A binder for this site on bacterial thioredoxin must cover a chemically mixed surface. A tryptophan, prolines and isoleucines offer nonpolar area, but they lie among charged side chains and loop backbone groups that are costly to bury without a partner.

The target sequence was: MSSPEALHVVCPHCHTTNRVQAAQLGSAPDCGSCHRPLFTGEPLALDASSFDRHVARSHLPVVVDFWAPWCGPCRQMAPAFAQAARELEPRVRLAKLDTEAHPAIAARYGIRSIPTMILFRGGQEAARISGALGAADIARWVQSV

The starting design, a 69-residue helical minibinder, was: MERELEREYERLARRVREFLERAEETGGRGVSRKDIEKFKRRIRRLRRKLRREGLEDFELILNIMEDQL

Modelled complex:
């Protein structure tokens, strides 16, 4: 008897790794530790304590928007990124990383312009794209890589 | 020293954000090249201090910030 296939889904609230059956992703699963929803339909704000947990431990693809408060194009893209989160969850985790607040993480990934989105699969960078995009373009980019 | 430079970085970032927000709200009206050059000079000076102290990650962000001006 084979075990049901389970995906590791990191909680956006407490950052605990959860085992969720692939067939159950669309059933609004709750975190087993903090009991809050694993998918909120909104981008997750990452920080130094949560970044690696989401990027390295998630079996779901994770898109990270590298941004900063003083960046006009970043602020202009934010609603589109939020809309993309509503459309792509639970298949993809959309998250944000404030580069002003987290320069070490930005430096680790060689961020030289913002906004820059990086798609991570299995803890590894699979693609990146710079510049503000609309929601449809974000979704298309994520699906094409 | 490092904590002092981090506070200077945070203060500068806040002022640049406020400046760019006002410029956006006014469509660029009343934005002077003199103000832009003043911010660029402050960014460059802080970047040199950060480099001397080995805080290169903050330097990277200041490079990006300067490009927004």
């Amino acid at each position: 008897m084979s075990s049901p296939e389970a995906l590791h889904v990191v909680c956006p609230h407490c950052h605990t790794t959860n085992r969720v059956q692939a067939a159950q992703l669309g059933s609004a699963p709750d975190c087993g530790s903090c009991h809050r929803p694993l998918f909120t339909g909104e981008p997750l704000a990452l920080d130094a304590s949560s970044f690696d947990r989401h990027v390295a431990r998630s079996h779901l693809p994770v898109v990270v928007d590298f941004w900063a408060p003083w960046c006009g194009p970043c602020r202009q893209m934010a609603p589109a990124f939020a809309q993309a989160a509503r459309e792509l969850e639970p298949r993809v985790r959309l998250a944000k990383l404030d580069t002003e607040a987290h320069p070490a993480i930005a430096a680790r990934y060689g961020i030289r312009s913002i906004p820059t989105m990086i798609l991570f699969r299995g803890g590894q960078e699979a693609a990146r794209i710079s510049g503000a995009l609309g929601a449809a373009d974000i979704a298309r980019w994520v699906q094409s890589v | 020293m490092e904590r002092e430079l981090e506070r200077e970085y945070e203060r500068l970032a806040r002022r640049v954000r406020e400046f760019l927000e006002r410029a956006e709200e006014t469509g660029g009206r009343g934005v002077s090249r003199k103000d832009i050059e003043k911010f660029k000079r402050r960014i460059r000076r802080l970047r040199r201090k950060l480099r001397r102290e080995g805080l290169e990650d903050f330097e990277l962000i200041l490079n990006i910030m300067e490009d927004q001006l």

Helix 1 of the binder lay against the target's Pro69, Trp70 and Glu100. Helix 3 ran from the target's helical Pro103 and Ala107 to its loops at Trp70 and Ile111 to Ile114. All structures and effects described here were computed, and none was measured. Each candidate was made from the best design so far and compared with it, and substitutions always refer to the binder.

## Candidate 1

Arg17His/Glu24Asn/Ile64Ala lowered predicted affinity sharply, and no reliable binding pose emerged. In helix 3, Ile64 had touched the target's Trp70, Ile111, Arg112 and Ile114, while Arg17 in helix 1 had covered Pro69 and Trp70. Shortening both probably removed too much packing, although their effects could not be separated.

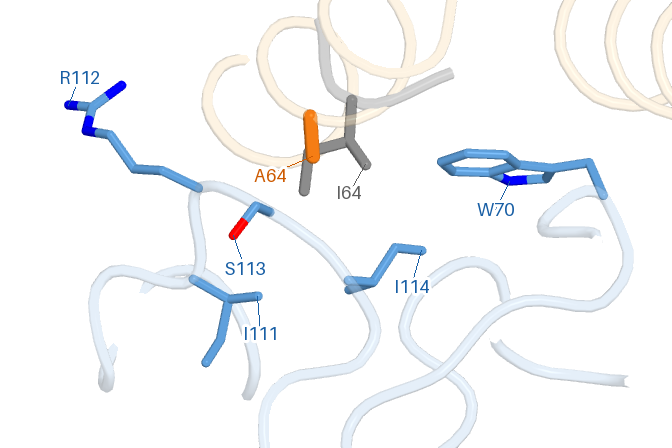
Ile64Ala is shown near the target's Trp70 and Ile111 to Ile114, with the old side chain gray, the new one orange and target residues blue. In every panel, a dashed line is a polar contact in that particular model; the discussion ignores those that don't recur across predictions.

## Candidate 2

Val16Gln/Glu21Asp/Asp57Phe was predicted to weaken binding greatly, leaving the pose uncertain. Asp57 had rested against the target's Pro103, Ala104 and Ala107, where a phenyl ring may have been too bulky. Glutamine also brought a polar group to the edge of the target's Trp70.

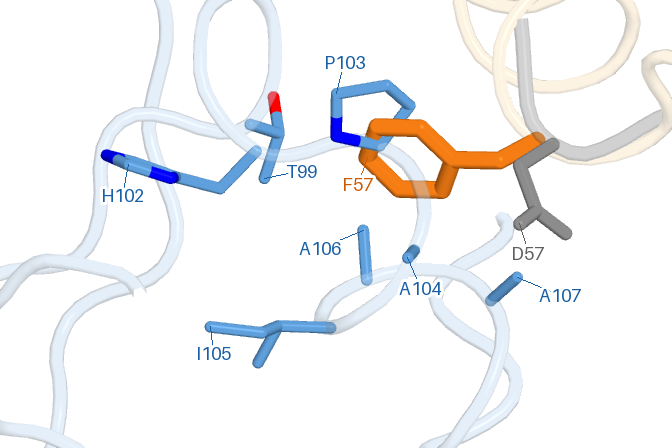
Asp57Phe, laid onto the earlier design's pose, is shown near the target's Pro103, Ala104 and Ala107.

## Candidate 3

With Asp57Ala/Phe58Tyr/Gln68His, predicted binding was improved. Ala57 and Tyr58 both touched the target's Pro103, His68 kept the glutamine's contacts with Trp70 and Cys71, and the binder's Leu60 newly reached Ile111. Removing a carboxylate from a nonpolar patch may have helped, though no substitution was tested alone. All three were carried forward.

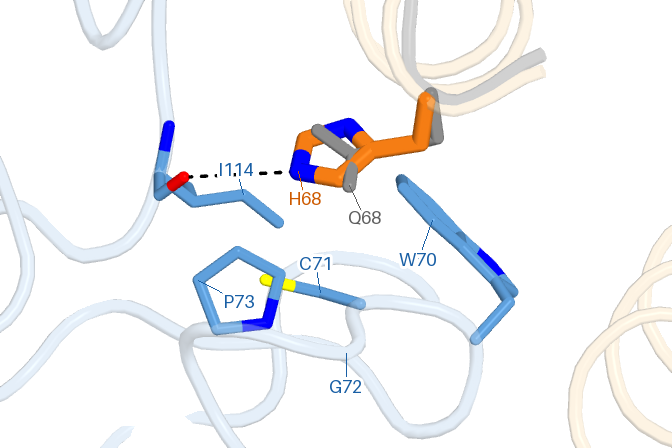
Gln68His is shown beside the target's Trp70, Cys71 and Pro73.

## Candidate 4

The modelled interface deteriorated markedly with Tyr9Phe/Glu25Arg/Ile64Leu. Phe9 lost the tyrosine's packing and backbone hydrogen bond at the target's Glu100, and Leu64 exchanged the target's Ile111 for Ser113. The binder's Leu60 and Ile61 also lost contact with Ile111 and Trp70, respectively. A new salt bridge from its Arg17 to Glu100 evidently did not compensate.

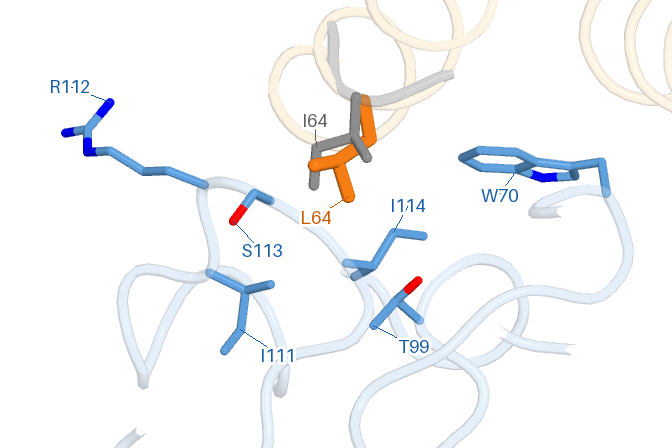
Ile64Leu is shown among the target's Trp70 and Ile111 to Ile114.

## Candidate 5

Predicted affinity rose with Leu20Ala/Glu21Ile/Ile64Met. Met64 kept all the isoleucine's partners and added the target's Ser113, suggesting that a flexible, unbranched chain suited the space between the loops. Ala20 still touched the target's Trp70, and Ile21 only grazed Pro69 and Arg75. The binder's Val16 now packed against Trp70, and its Arg17 paired with Glu100. This became the best design so far.

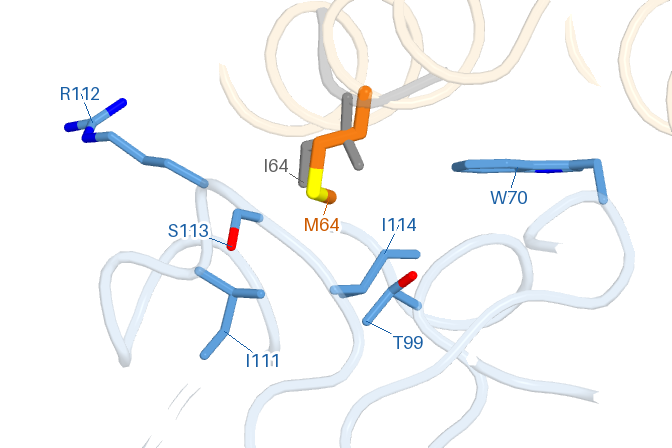
Ile64Met is shown among the target's Trp70 and Ile111 to Ile114.

## Candidate 6

Tyr9Asn/Ala20Lys/Ile21Val/Met65Leu gave much lower predicted affinity and no dependable pose. Asparagine removed the ring that had lain against the target's Glu100 and Pro103, while lysine put a long, charged chain at a position facing Trp70. Either could have disrupted the fit, as could branching at position 65.

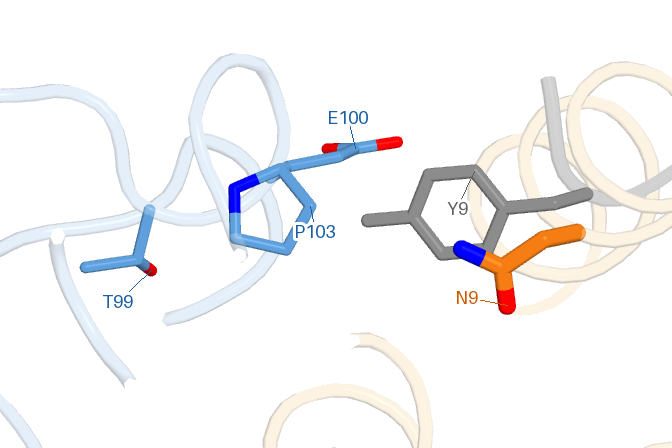
Tyr9Asn is shown near the target's Thr99, Glu100 and Pro103.

## Candidate 7

Predicted binding was greatly reduced by Ala13Ser/Ala20Pro/Ile61Val. Ser13 still touched the target's Glu100, but Pro20 and Val61 both lost Trp70. Proline lacks the amide hydrogen needed within a helix, so it may have distorted helix 1 beside the tryptophan.

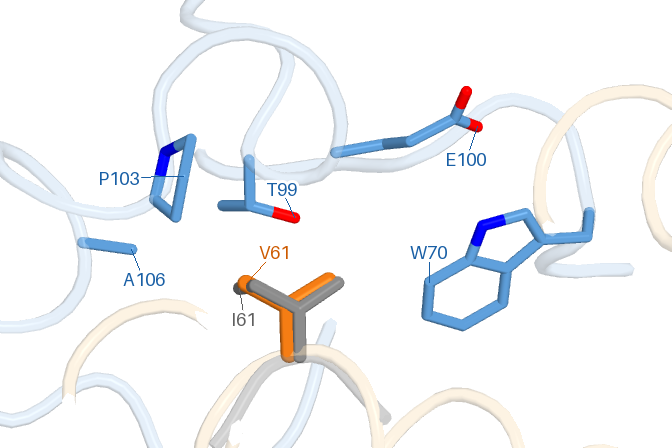
Ile61Val is shown near the target's Trp70, Thr99 and Pro103.

## Candidate 8

Val16Ser/Glu24Val/Tyr58Phe caused a steep fall in predicted affinity. In helix 1, Glu24 had by now formed a salt bridge with the target's Arg75, which valine could not replace. Ser16 still touched the target's Trp70, though with less nonpolar surface, and Phe58 remained on Pro103. The missing charge pair was the clearest change.

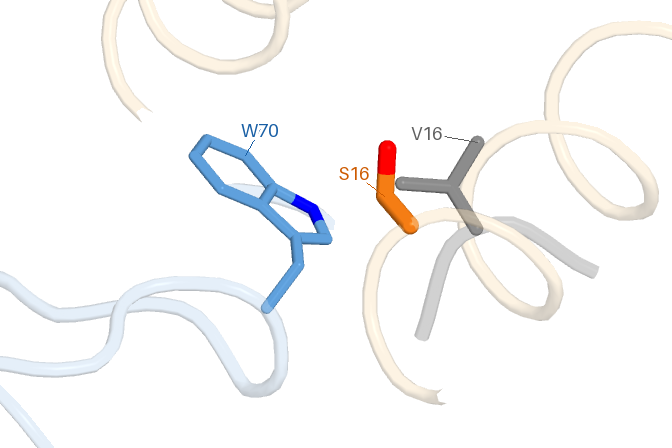
Val16Ser is shown beside the target's Trp70.

## Candidate 9

Ala13Lys/Leu60Asp/Met65Leu was predicted to weaken binding severely, and the binder could not be placed with confidence. Leu60 had packed against the target's Ala107 and Arg112, and Ala13 against Glu100. Although the new charges complemented that arginine and glutamate, close packing may have left them poorly solvated.

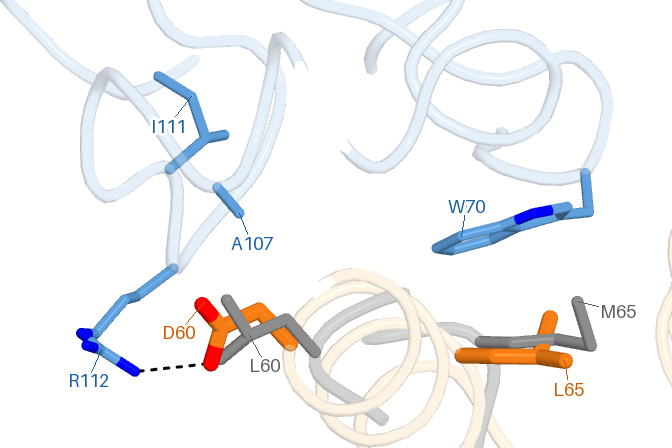
Leu60Asp and Met65Leu are shown with the target's Trp70, Ala107, Ile111 and Arg112.

## Candidate 10

Tyr9Phe/Glu10Arg/Ala20Asn/Ile61Val raised predicted affinity. Phe9 packed on the target's Glu100 without the tyrosine's hydrogen bond, but Arg10, replacing a glutamate that had made no steady contact, now bonded to that residue's backbone. Asn20 added a hydrogen bond to the backbone of the target's Trp70, and Val61 retained Trp70, Thr99 and Pro103. The binder's Arg17 lost its salt bridge.

All four substitutions were kept. Tyr9Phe and Ile61Val had each appeared in a much poorer candidate, which showed why a group's outcome cannot be assigned to each member.

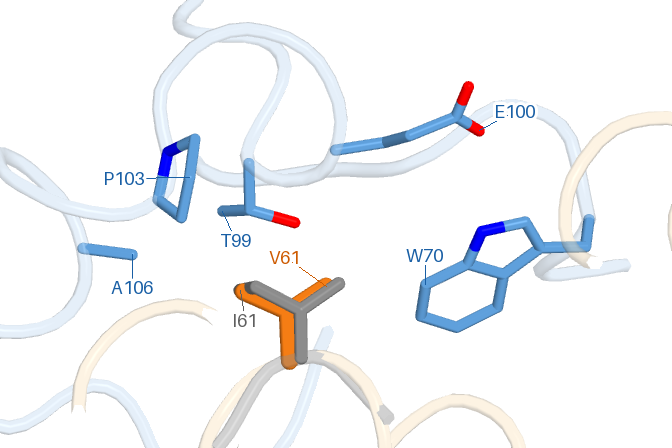
Ile61Val is shown with the target's Trp70, Thr99 and Pro103.

## Candidate 11

Predicted affinity was lower with Asn20Val/Tyr58Phe/Leu60Phe. Valine could not make the asparagine's hydrogen bond to the target's Trp70, and Phe60, despite its size, missed Ile111. The binder's Arg17 also left Trp70 and its Val61 left Thr99, suggesting a looser fit along both helices.

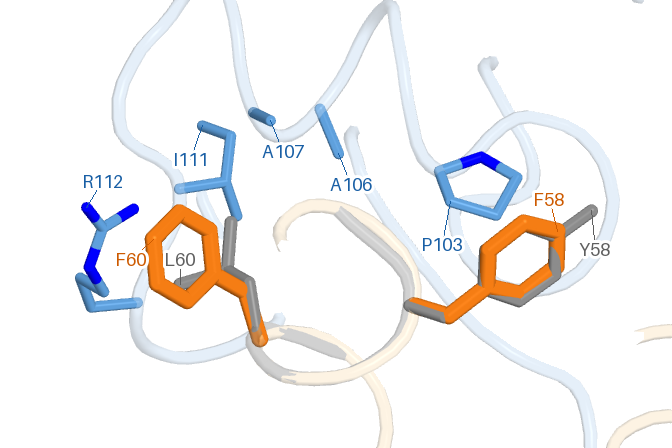
Leu60Phe and Tyr58Phe are shown near the target's Pro103, Ala107, Ile111 and Arg112.

## Candidate 12

With Ala13Val/Tyr58Phe/Leu60Val, the modelled interface deteriorated greatly. Val60 lost the target's Ala107 and only brushed Ile111 and Arg112, probably because it was too short. Val13 and Phe58 kept their partners, but the binder's Phe9 lost Glu100, and its Val61 lost Trp70 and Thr99.

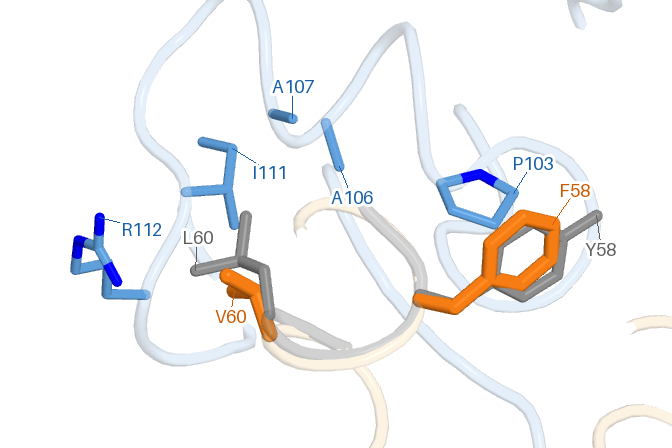
Leu60Val and Tyr58Phe are shown near the target's Pro103, Ala107, Ile111 and Arg112.

## Candidate 13

Phe9Ser/Glu24Asp/Ala57Gly/Tyr58Ile reduced predicted binding substantially. Asp24 preserved the salt bridge to the target's Arg75, and Ile58 stayed on Pro103. However, the smaller Ser9 and Gly57 scarcely reached the target, the binder's Arg10 lost its hydrogen bond, and Val61 shifted from Trp70 to Glu100. Glycine may also have destabilized helix 3.

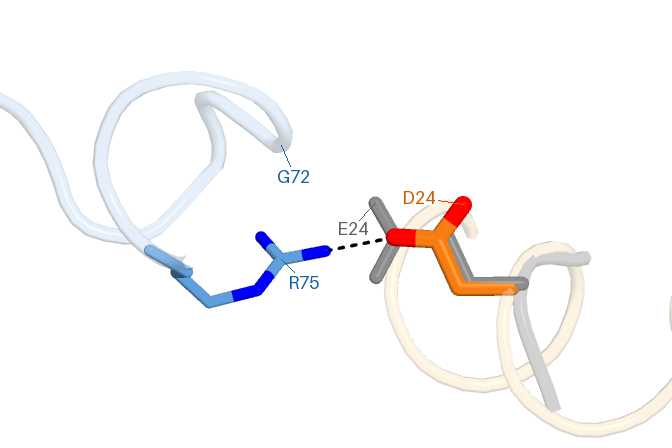
Glu24Asp is shown near the target's Gly72 and Arg75.

## Candidate 14

Predicted affinity fell far with Val16Leu/Asn20Met/Ile21Tyr/Met65Ile. Tyr21 and Ile65 kept their contacts with the target's Arg75 and Trp70, respectively. Leu16 lost Trp70, however, as did the binder's Arg17 and Val61, and Met20 gave up the hydrogen bond. The larger side chains apparently fitted poorly around the tryptophan, even though Arg17 regained its salt bridge.

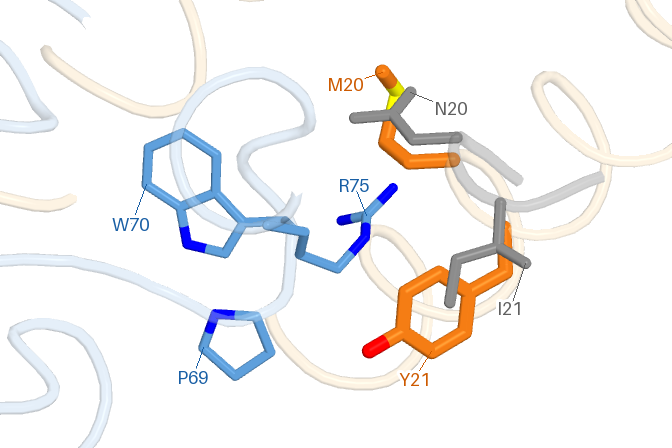
Ile21Tyr and Asn20Met are shown near the target's Pro69, Trp70 and Arg75.

## Candidate 15

Asn20Glu/Met65Gln/His68Asn was predicted to weaken binding greatly. In the best design so far, His68 packed against the target's Trp70, Cys71 and Pro73 and hydrogen bonded to the backbone of Ile114. Asn68 packed and bonded only at Trp70, so this end of helix 3 no longer linked the two loops. Glu20 lost the asparagine's bond, and Gln65 stayed on Trp70 while the binder's Val61 left it.

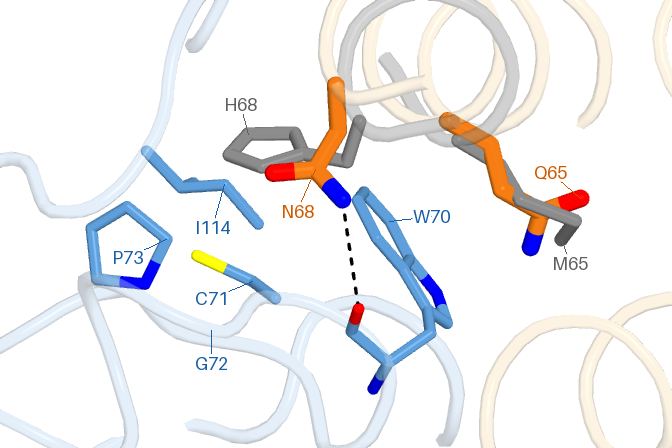
His68Asn and Met65Gln are shown near the target's Trp70, Cys71, Pro73 and Ile114.

## Candidate 16

Predicted binding was reduced with Phe9Met/Arg10His/Val16Phe. His10 packed against and hydrogen bonded to the target's Glu100, and Phe16 touched Trp70, but Met9 made only marginal contact. The binder's Val61 traded Trp70 and Thr99 for Glu100, and His68 lost Pro73. Substitutions in helix 1 thus seemed to alter how helix 3 sat.

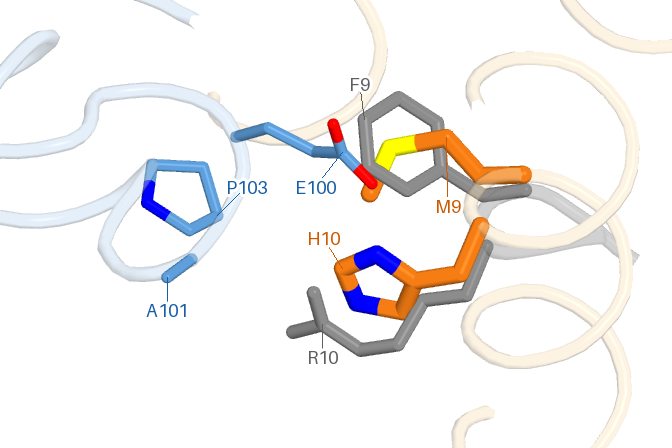
Arg10His and Phe9Met are shown near the target's Glu100, Ala101 and Pro103.

## Candidate 17

Phe9Leu/Arg17Tyr/Glu24Pro lowered predicted affinity. Tyr17 kept the arginine's contacts with the target's Pro69 and Trp70, but Leu9 lost Glu100 and Pro24 lost the salt bridge to Arg75. The binder's Arg10 also lost its hydrogen bond, and Val61 again left Trp70 and Thr99. Helix 1 appeared less well anchored at both ends.

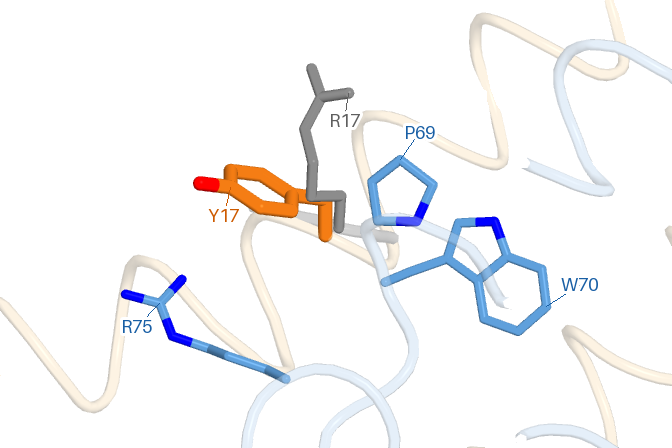
Arg17Tyr is shown near the target's Pro69, Trp70 and Arg75.

## Candidate 18

Val16Leu/Asn20Leu/Val61Leu gave much lower predicted affinity. Leu20 packed against the target's Trp70 without a hydrogen bond, while Leu16 and Leu61 both lost that residue. The binder's Leu60 came away from Ile111 and Arg112, and its Phe9 from Glu100. As in candidate 14, added bulk around the tryptophan seemed to disturb the packing, despite a restored Arg17 salt bridge.

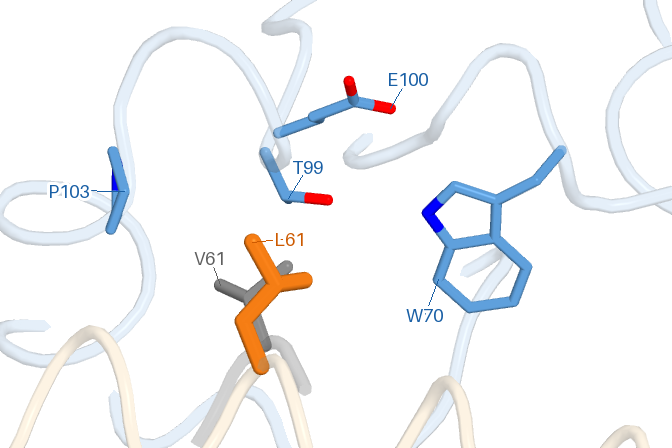
Val61Leu is shown near the target's Trp70, Thr99, Glu100 and Pro103.

## The final design

Candidate 10 was the best overall, combining its substitutions with those retained from candidates 3 and 5. Its predicted binding was much improved over the start, and its interface was modelled with confidence.

Its sequence was: MERELEREFRRLARRVREFNIRAEETGGRGVSRKDIEKFKRRIRRLRRKLRREGLEAYELVLNMMEDHL

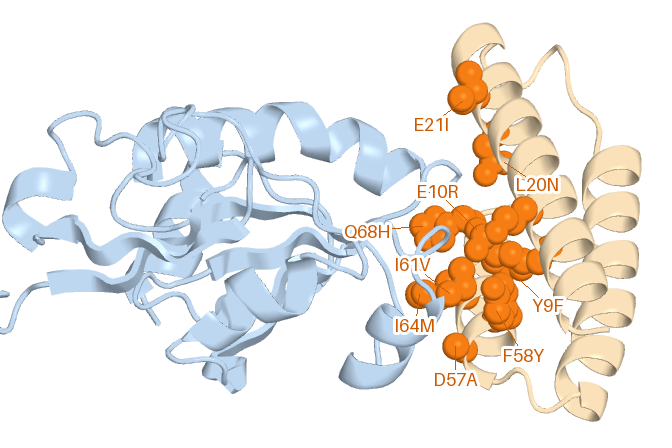
The final complex is shown with the target pale blue, the binder pale orange and side chains that differ from the start as orange spheres.

## What the predictions favored

The predictions favored a close enclosure of the target's Trp70 by the binder's Val16, Arg17, Val61, Met64, Met65 and His68, with Asn20 bonding to its backbone. Along helix 3, they favored a small Ala57 and an aromatic Tyr58 on the target's Pro103, and leucine at 60 across Ala107, Ile111 and Arg112. Flexible methionine at 64 and histidine at 68 spanned the target's two loops. Along helix 1, they favored an aromatic ring at 9, a hydrogen bond donor at 10 and alanine at 13 beside the target's Glu100, with Ile21 and an acidic residue at 24 against Arg75.

Poorer predictions accompanied proline or glycine within the helices, charges at binder positions 13, 20 and 60, extra bulk at 16, and replacement of Tyr58 or Met65. Because substitutions always came in groups, these preferences remained inferences. The most frequent warning sign was the loss of contact between binder position 61 and the target's Trp70, which new contacts elsewhere never offset.